# Shaping a nanobody against a Bacillus AMP-binding enzyme

This site poses a mixed chemical problem: acidic side chains, a lysine-bearing loop, hydrophobic residues and exposed backbone all lie close together. A binder has to cover the greasy parts without leaving the polar groups unpaired. The target is an AMP-binding enzyme from Bacillus, possibly just one domain of it, and the binder is a nanobody. All structures and binding effects here are model predictions, so experiments might show something different.

Target: VKIRGFRIELGEIESRLEMHEDINETIVTVREDEESRPYICAYITANREISLDELKGFLGEKLPDYMIPAYFVKMDKLPLTKNGKVDRKALPEPDRSAGTEAQ

Starting nanobody: QVQLQESGGGLVQAGGSLRLSCAASGYTYSIVTMGWYRQAPGKEREFVAAITRLGSTAYADSVKGRFTISRDNAKNTVYLQMNSLKPEDTAVYYCAARRGSREDYDYWGQGTQVTVSS

Computed backbone of the complex, before any changes:
């Protein structure tokens, strides 16, 4: 996917997140704000509360700044459709007031 | 690379039970969902059951209440307990695994035959 001229592989972000010992499941997607501008949103499940600073720092060790998700949504479990796929329609919208405000 | 190895298939009488196992090896840390599909001769491959790393499950309507999927994350192994088997359950059962954001299953086993005699 392209965001502000950068080609971004969402799977690379997911792979990096899943290397974190306390993160169990991830899905990374692109959403649009009210002005149709794309942003990266990460959905994670974890064994403990993980702060935004820790998440961004962990990703920043290996990924460039433009690949770091703007928002993180913590979930108890990833939902599945009747066909065994992740139910993307059941993923909540992020609380954009609580995400990274650096743009 | 991820490899999937199924086991536990065989011949069983109607009403009987079988337990299938699928062990994953290789770069398994990216696998979020594992599951089972089946294919009878002359039919399309169909979904049976799936389970995520933390235990979210889904079942095809035709197997609900009879089949139970479970997962041992320490062994990277998924199991399918098949009870009250019917001749219509006869098929090759395939283990499948999917990485997080992928819509399609990336990895497939070779399949194990389940035959349910009347």
């Amino acid at each position: 996917v392209k965001i502000r001229g950068f080609r971004i592989e969402l799977g690379e972000i997911e792979s990096r997140l899943e290397m974190h010992e306390d993160i169990n499941e991830t899905i990374v997607t692109v959403r649009e704000d009210e002005e149709s501008r794309p942003y990266i949103c990460a959905y994670i499940t974890a064994n403990r509360e993980i702060s935004l600073d820790e998440l961004k720092g962990f990703l920043g060790e290996k990924l460039p700044d433009y690949m770091i998700p703007a928002y993180f949504v913590k979930m108890d479990k990833l939902p599945l459709t009747k066909n065994g796929k992740v139910d993307r329609k059941a993923l909540p919208e992020p609380d954009r007031s609580a995400g990274t405000e650096a743009q | 690379q991820v490899q999937l190895q199924e086991s536990g298939g065989g011949l069983v009488q109607a009403g009987g039970s079988l337990r299938l196992s699928c062990a994953a090896s290789g770069y398994t840390y990216s696998i979020v969902t594992m599951g089972w599909y089946r294919q009878a001769p002359g039919k399309e491959r169909e979904f049976v059951a799936a389970i995520t790393r933390l235990g979210s499950t889904a079942y095809a309507d035709s197997v609900k209440g009879r089949f139970t999927i479970s997962r041992d994350n320490a062994k990277n192994t998924v199991y399918l307990q098949m009870n009250s088997l019917k001749p219509e359950d006869t098929a090759v059962y395939y283990c499948a695994a999917r990485r997080g954001s992928r819509e399609d299953y990336d990895y497939w086993g070779q399949g194990t035959q389940v035959t349910v005699s009347s």

Numbering is sequential along each chain. Every swap is in the binder, and each candidate is compared with the baseline, the best design so far.

## 1. Positions 29 and 101

With Y to L at position 29 and S to G at position 101, predicted affinity decreases. In the starting design, Y29 in CDR1 rests against target M19, and S101 in CDR3 hydrogen-bonds to target E14 and R88. The candidate has no reliable modelled placement, and neither swap can be singled out.

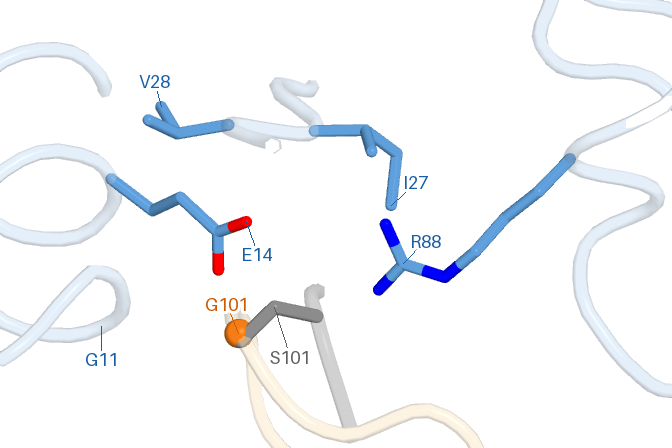
S to G at position 101 near target E14 and R88, with the old side chain gray, the new one orange and target residues blue. Throughout, dashed lines are the polar contacts of just the one model drawn; the text counts only contacts that most of the models share.

## 2. Positions 29 and 98

Swapping Y to R at position 29 and R to Q at position 98 increases predicted affinity. R29 leaves target M19 to lie against E18 and hydrogen-bond to the backbone of E18, I23 and N24, a natural job for arginine's several donors. In CDR3, position 98 trades a bond to the target's G84 backbone for one to V86.

Binder Y27 also gains a bond to target E18, while binder S56 and S101 lose bonds. The swaps share the credit and both enter the baseline.

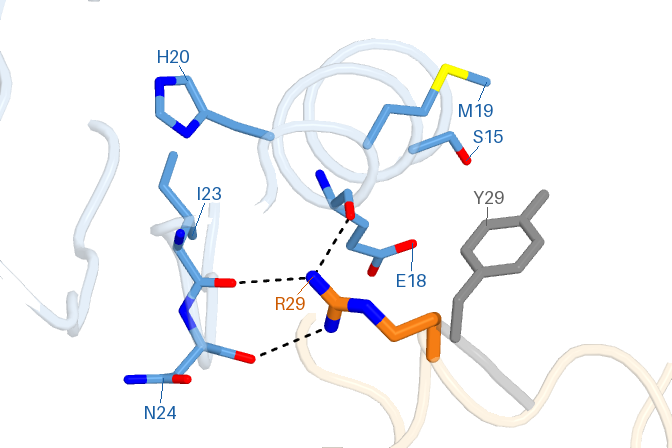
Y to R at position 29, with target E18, M19, I23 and N24.

## 3. Position 27

The modelled interaction gets weaker with Y to F at position 27. This CDR1 tyrosine hydrogen-bonds to target E18, whereas phenylalanine only grazes target S15. Binder R29 and R53 also lose their bonds to the target's N24 backbone, so the hydroxyl may help position the loop.

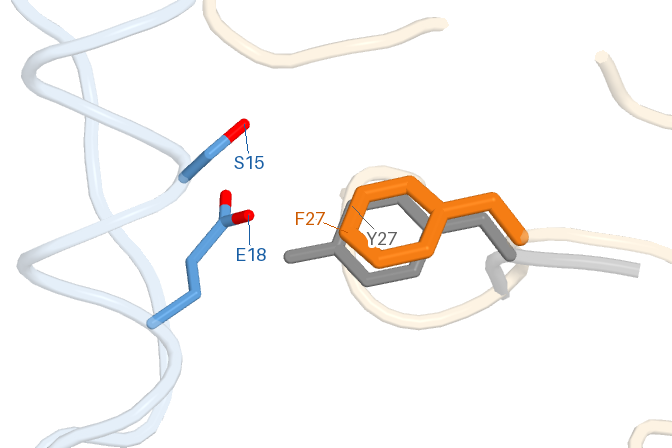
Y to F at position 27, with target S15 and E18.

## 4. Position 54

L to F at position 54 is predicted to bind far worse. In CDR2, L54 fits against target N24, E25 and T45, and its backbone bonds to E25. No dependable complex emerges with phenylalanine, whose rigid ring probably fits that space poorly.

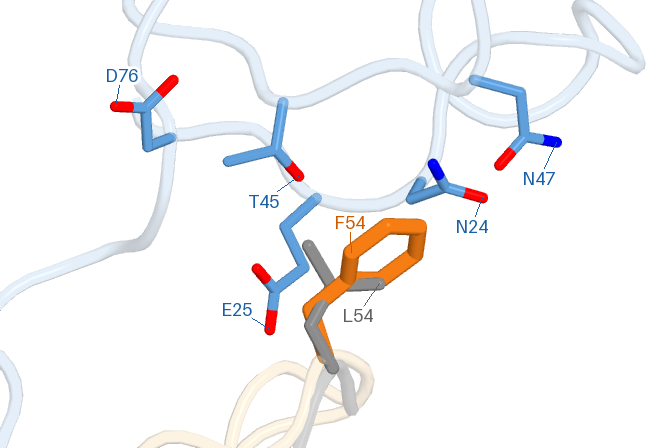
L to F at position 54, with target N24, E25 and T45.

## 5. Position 105

Y to H at position 105 leaves predicted affinity about the same. The CDR3 tyrosine lies against target G84 and K85 and bonds to the G84 backbone; histidine keeps no consistent contact. Binder Q98 now touches target K85, perhaps compensating. The baseline keeps Y105.

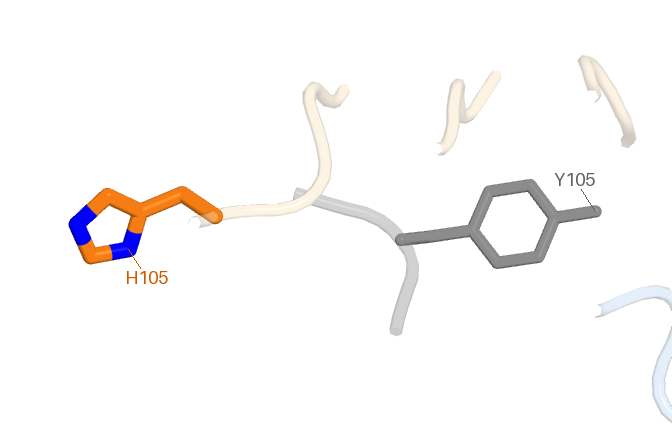
Y to H at position 105, with the old binder laid onto the new pose and no target residue close enough to draw.

## 6. Positions 29 and 52

Combine R to W at position 29 with T to S at position 52, and predicted affinity decreases sharply. The binding arrangement becomes uncertain. Tryptophan lacks the donors to reproduce R29's backbone bonds, and serine removes a methyl from the CDR2 residue touching target L80. Either could be responsible.

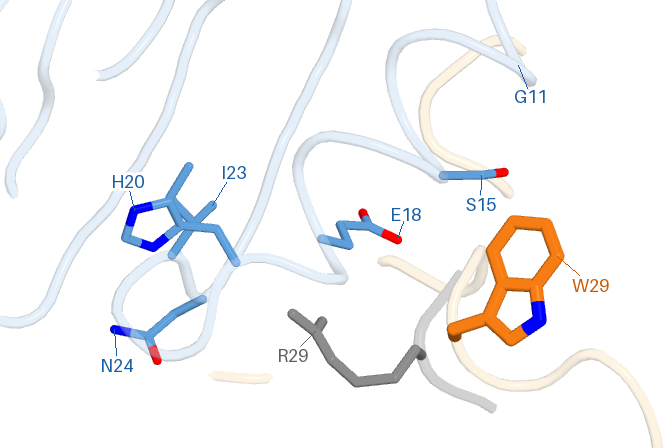
R to W at position 29, with target E18, I23 and N24.

## 7. Positions 98 and 101

Q to L at position 98 plus S to K at position 101 makes the modelled interaction much weaker. Leucine cannot make Q98's bond to the target's V86 backbone. Lysine adds bulk and charge where S101's backbone meets target E14. Without a credible docked structure, the cause stays open.

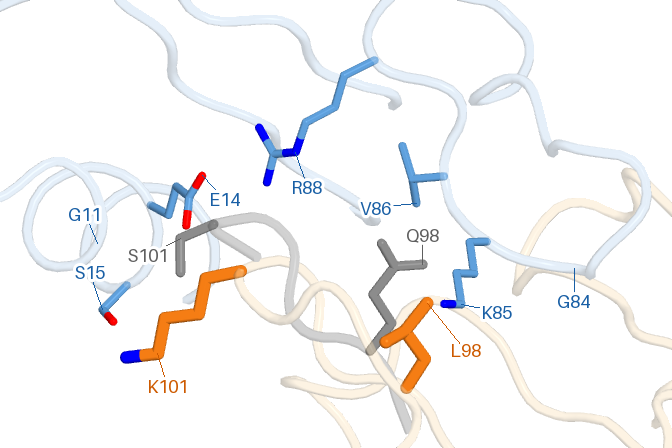
S to K at position 101 and Q to L at position 98, with target E14, V86 and R88.

## 8. Positions 30 and 58

The candidate with S to R at position 30 and A to V at position 58 is predicted to bind worse. Position 30 goes from skimming target E18 to lying against G11 and S15, while V58 adds target K82 to its L80 contact. However, binder Y27 loses its bond to target E18, and R29 its bond to I23. The extra packing may come at the expense of CDR1's alignment.

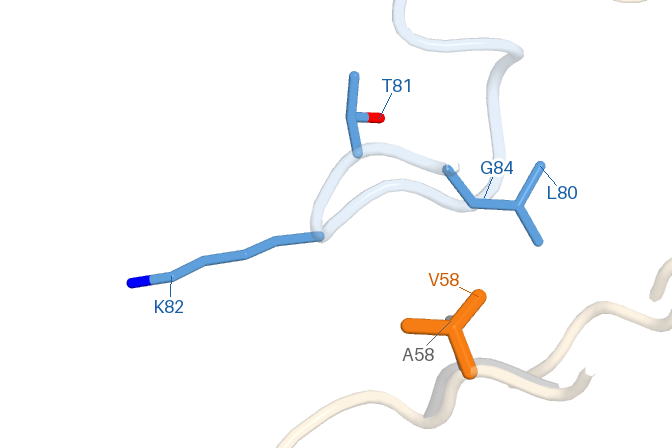
A to V at position 58, with target L80 and K82.

## 9. Position 50

Predicted affinity decreases steeply for A to L at position 50. This CDR2 alanine sits against target G84, a residue with no side chain, so the approach is close. The leucine version cannot be placed with confidence, most likely for lack of room.

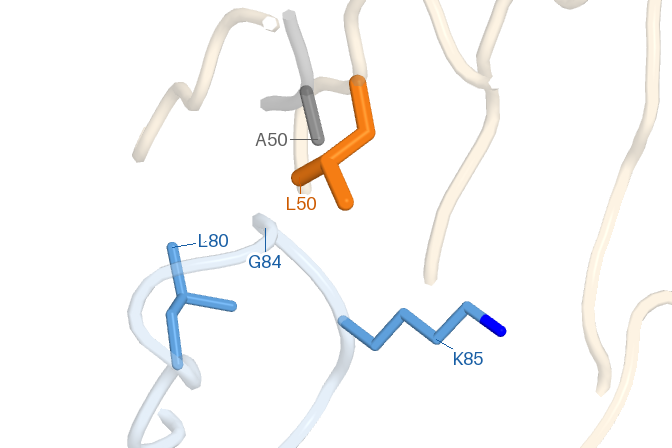
A to L at position 50, with target L80, G84 and K85.

## 10. Positions 27 and 29

After Y to H at position 27 and R to L at position 29, the modelled interaction gets weaker. The shorter histidine loses Y27's bond to target E18 and finds no lasting partner. Leucine settles against target M19 and cannot replace R29's hydrogen bonds. Both losses plausibly contribute.

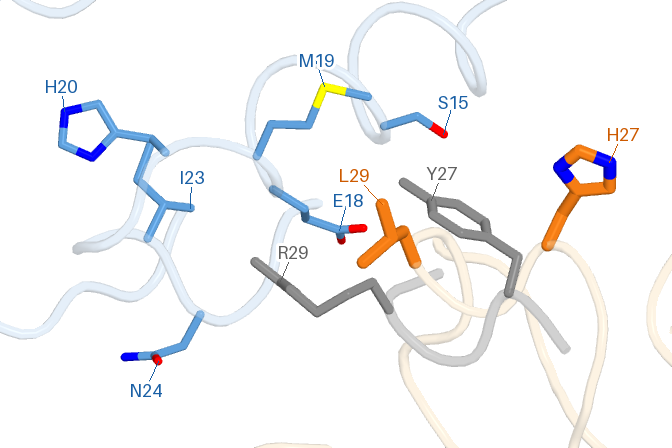
R to L at position 29 and Y to H at position 27, with target E18, M19, I23 and N24.

## 11. Positions 29 and 52

R to Y at position 29 together with T to S at position 52 is predicted to bind much worse. R29's backbone bonds and T52's packing on target L80 are both at stake, and no trustworthy arrangement results. As in candidate 6, the two effects are entangled.

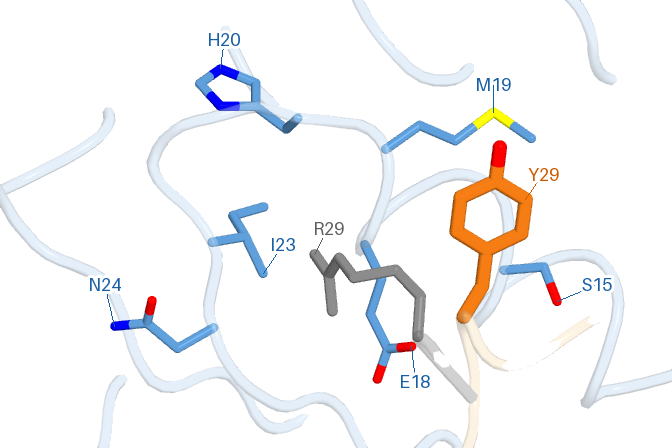
R to Y at position 29, with target E18, M19, I23 and N24.

## 12. Position 33

For T to V at position 33, predicted affinity increases. This CDR1 threonine only brushes target L80, G84 and V86, while valine packs against L80. Replacing a hydroxyl with a methyl keeps the shape and probably suits the hydrophobic neighbor better. V33 joins the baseline, although binder R53 loses its bond to the target's N24 backbone.

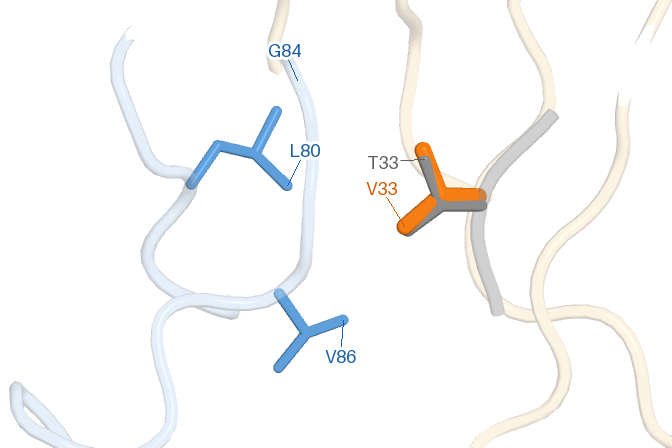
T to V at position 33, with target L80, G84 and V86.

## 13. Position 29

On its own, R to Y at position 29 makes the modelled interaction weaker. Tyrosine returns to target M19, giving up the bonds to the E18, I23 and N24 backbone. New bonds from binder S30, T52 and R53 evidently fall short of compensating.

This isolates arginine's advantage. The steeper drop in candidate 11 suggests that S52 also carries a cost, though the baselines differ.

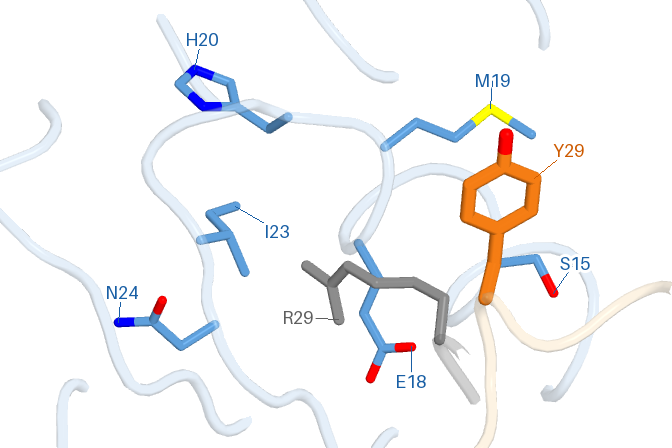
R to Y at position 29, with target E18, M19, I23 and N24.

## 14. Positions 56 and 100

With S to D at position 56 and G to M at position 100, the nanobody is predicted to bind worse. In CDR2, D56 turns a glancing contact with target K77 into packing. In CDR3, M100 lies against target E14, E18 and T26, but G100's backbone bond to target R88 is gone. Methionine may be a poor partner for those glutamates, though the contacts don't settle the cause.

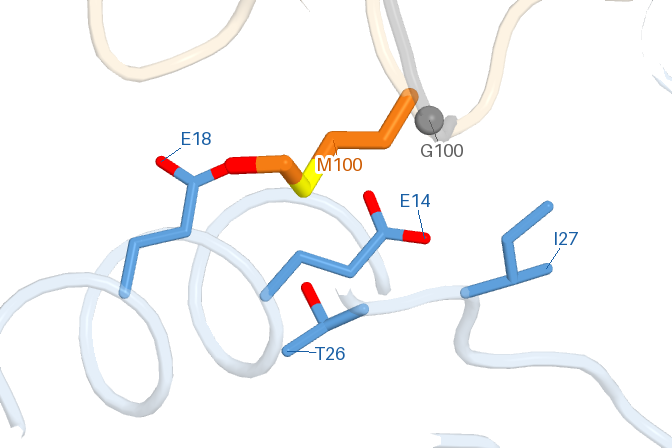
G to M at position 100, with target E14, E18 and T26.

## 15. Positions 30 and 57

S to P at position 30 and T to V at position 57 together decrease predicted affinity. Position 30 loses its faint contact with target E18, and position 57 still only skims target L80. Next door, binder R29 loses its bonds to target E18 and I23, so proline's constrained backbone may be distorting CDR1.

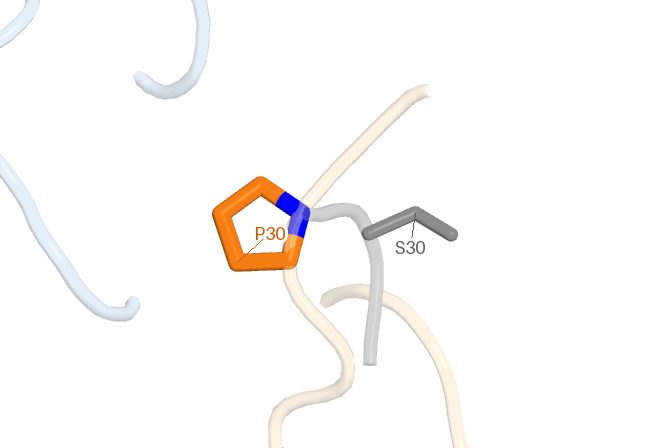
S to P at position 30, with the old binder laid onto the new pose and no target residue close enough to draw.

## 16. Positions 30 and 50

The modelled interaction gets far weaker with S to N at position 30 and A to K at position 50. No convincing complex is found. S30 hardly touches the target, whereas A50 sits directly against target G84. Given candidate 9, crowding by lysine is the likelier cause, though asparagine may contribute.

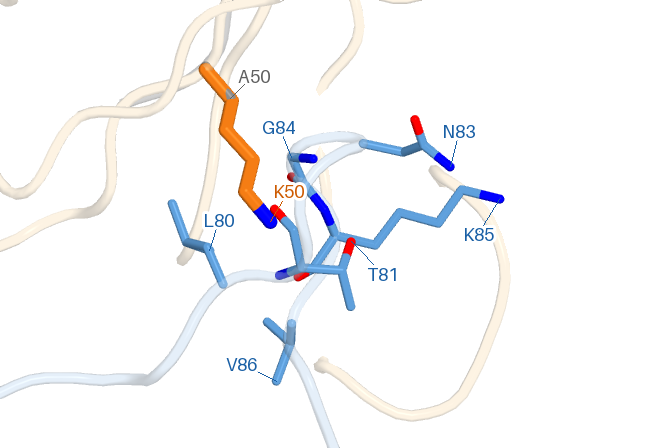
A to K at position 50 near target L80, G84 and K85, with the variant laid onto the earlier design's pose.

## 17. Positions 101 and 103

Pairing S to G at position 101 with E to W at position 103 increases predicted affinity. In CDR3, E103 only grazes target K85 and R88, whereas W103 spreads over target I27, V86, R88 and L91, a largely hydrophobic surface suited to an indole ring.

G101 makes a backbone bond to target E14 where serine had only a light touch. Binder R53 regains its bond to target N24, and G100 loses its bond to target R88. Neither swap is isolated, and both enter the baseline.

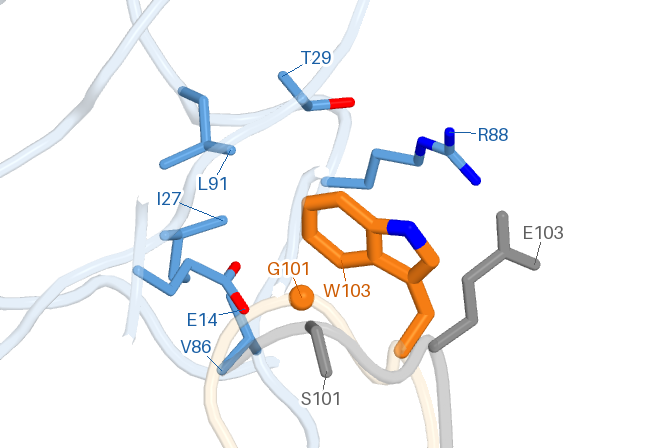
E to W at position 103 and S to G at position 101, with target E14, I27, V86, R88 and L91.

## 18. Position 98

Q to N at position 98 is predicted to bind far worse. Glutamine packs against target V86 and bonds to its backbone; asparagine, one methylene shorter, scarcely reaches it. Binder R53's bond to target N24 also disappears. The amide apparently needs the longer reach.

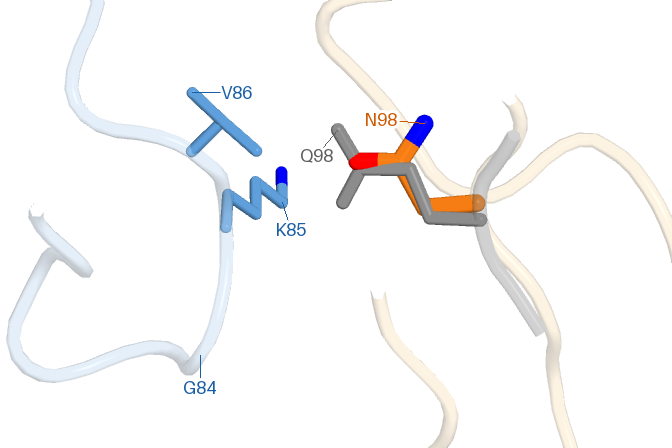
Q to N at position 98, with target G84, K85 and V86.

## What this target wants

Candidate 17 is the best overall, carrying R29, V33, Q98, G101 and W103. It is predicted to bind far better than the starting design, with moderate confidence in the modelled interface.

Final nanobody: QVQLQESGGGLVQAGGSLRLSCAASGYTRSIVVMGWYRQAPGKEREFVAAITRLGSTAYADSVKGRFTISRDNAKNTVYLQMNSLKPEDTAVYYCAAQRGGRWDYDYWGQGTQVTVSS

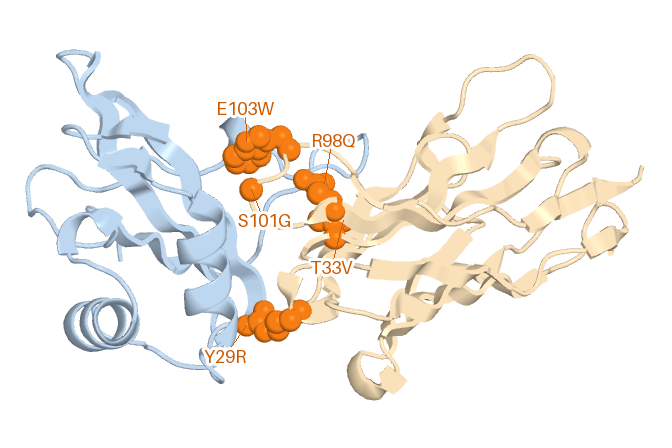
The whole final complex, with the target pale blue, the binder pale orange and side chains that differ from the start as orange spheres.

The predictions favor hydrogen-bond donors with enough reach: binder R29 for the target backbone at E18, I23 and N24, Q98 for the V86 backbone, and Y27 for its hydroxyl. They also favor hydrophobic cover, with binder V33 against target L80 and, in combination with G101, W103 over target I27, V86, R88 and L91.

Close fits call for keeping binder A50 against target G84, L54 against target N24, E25 and T45, and probably T52 against target L80. Binder F47 on the target's K82 to G84 loop and D104's salt bridge to target K85 persist but are untested, while position 105 tolerates histidine.

The predictions argue against extra bulk at 50 or 54, a shorter side chain at 98, and aromatic or greasy replacements at 29. Swaps at 30 deserve caution, since every candidate containing one, always with a second swap, is predicted to bind worse.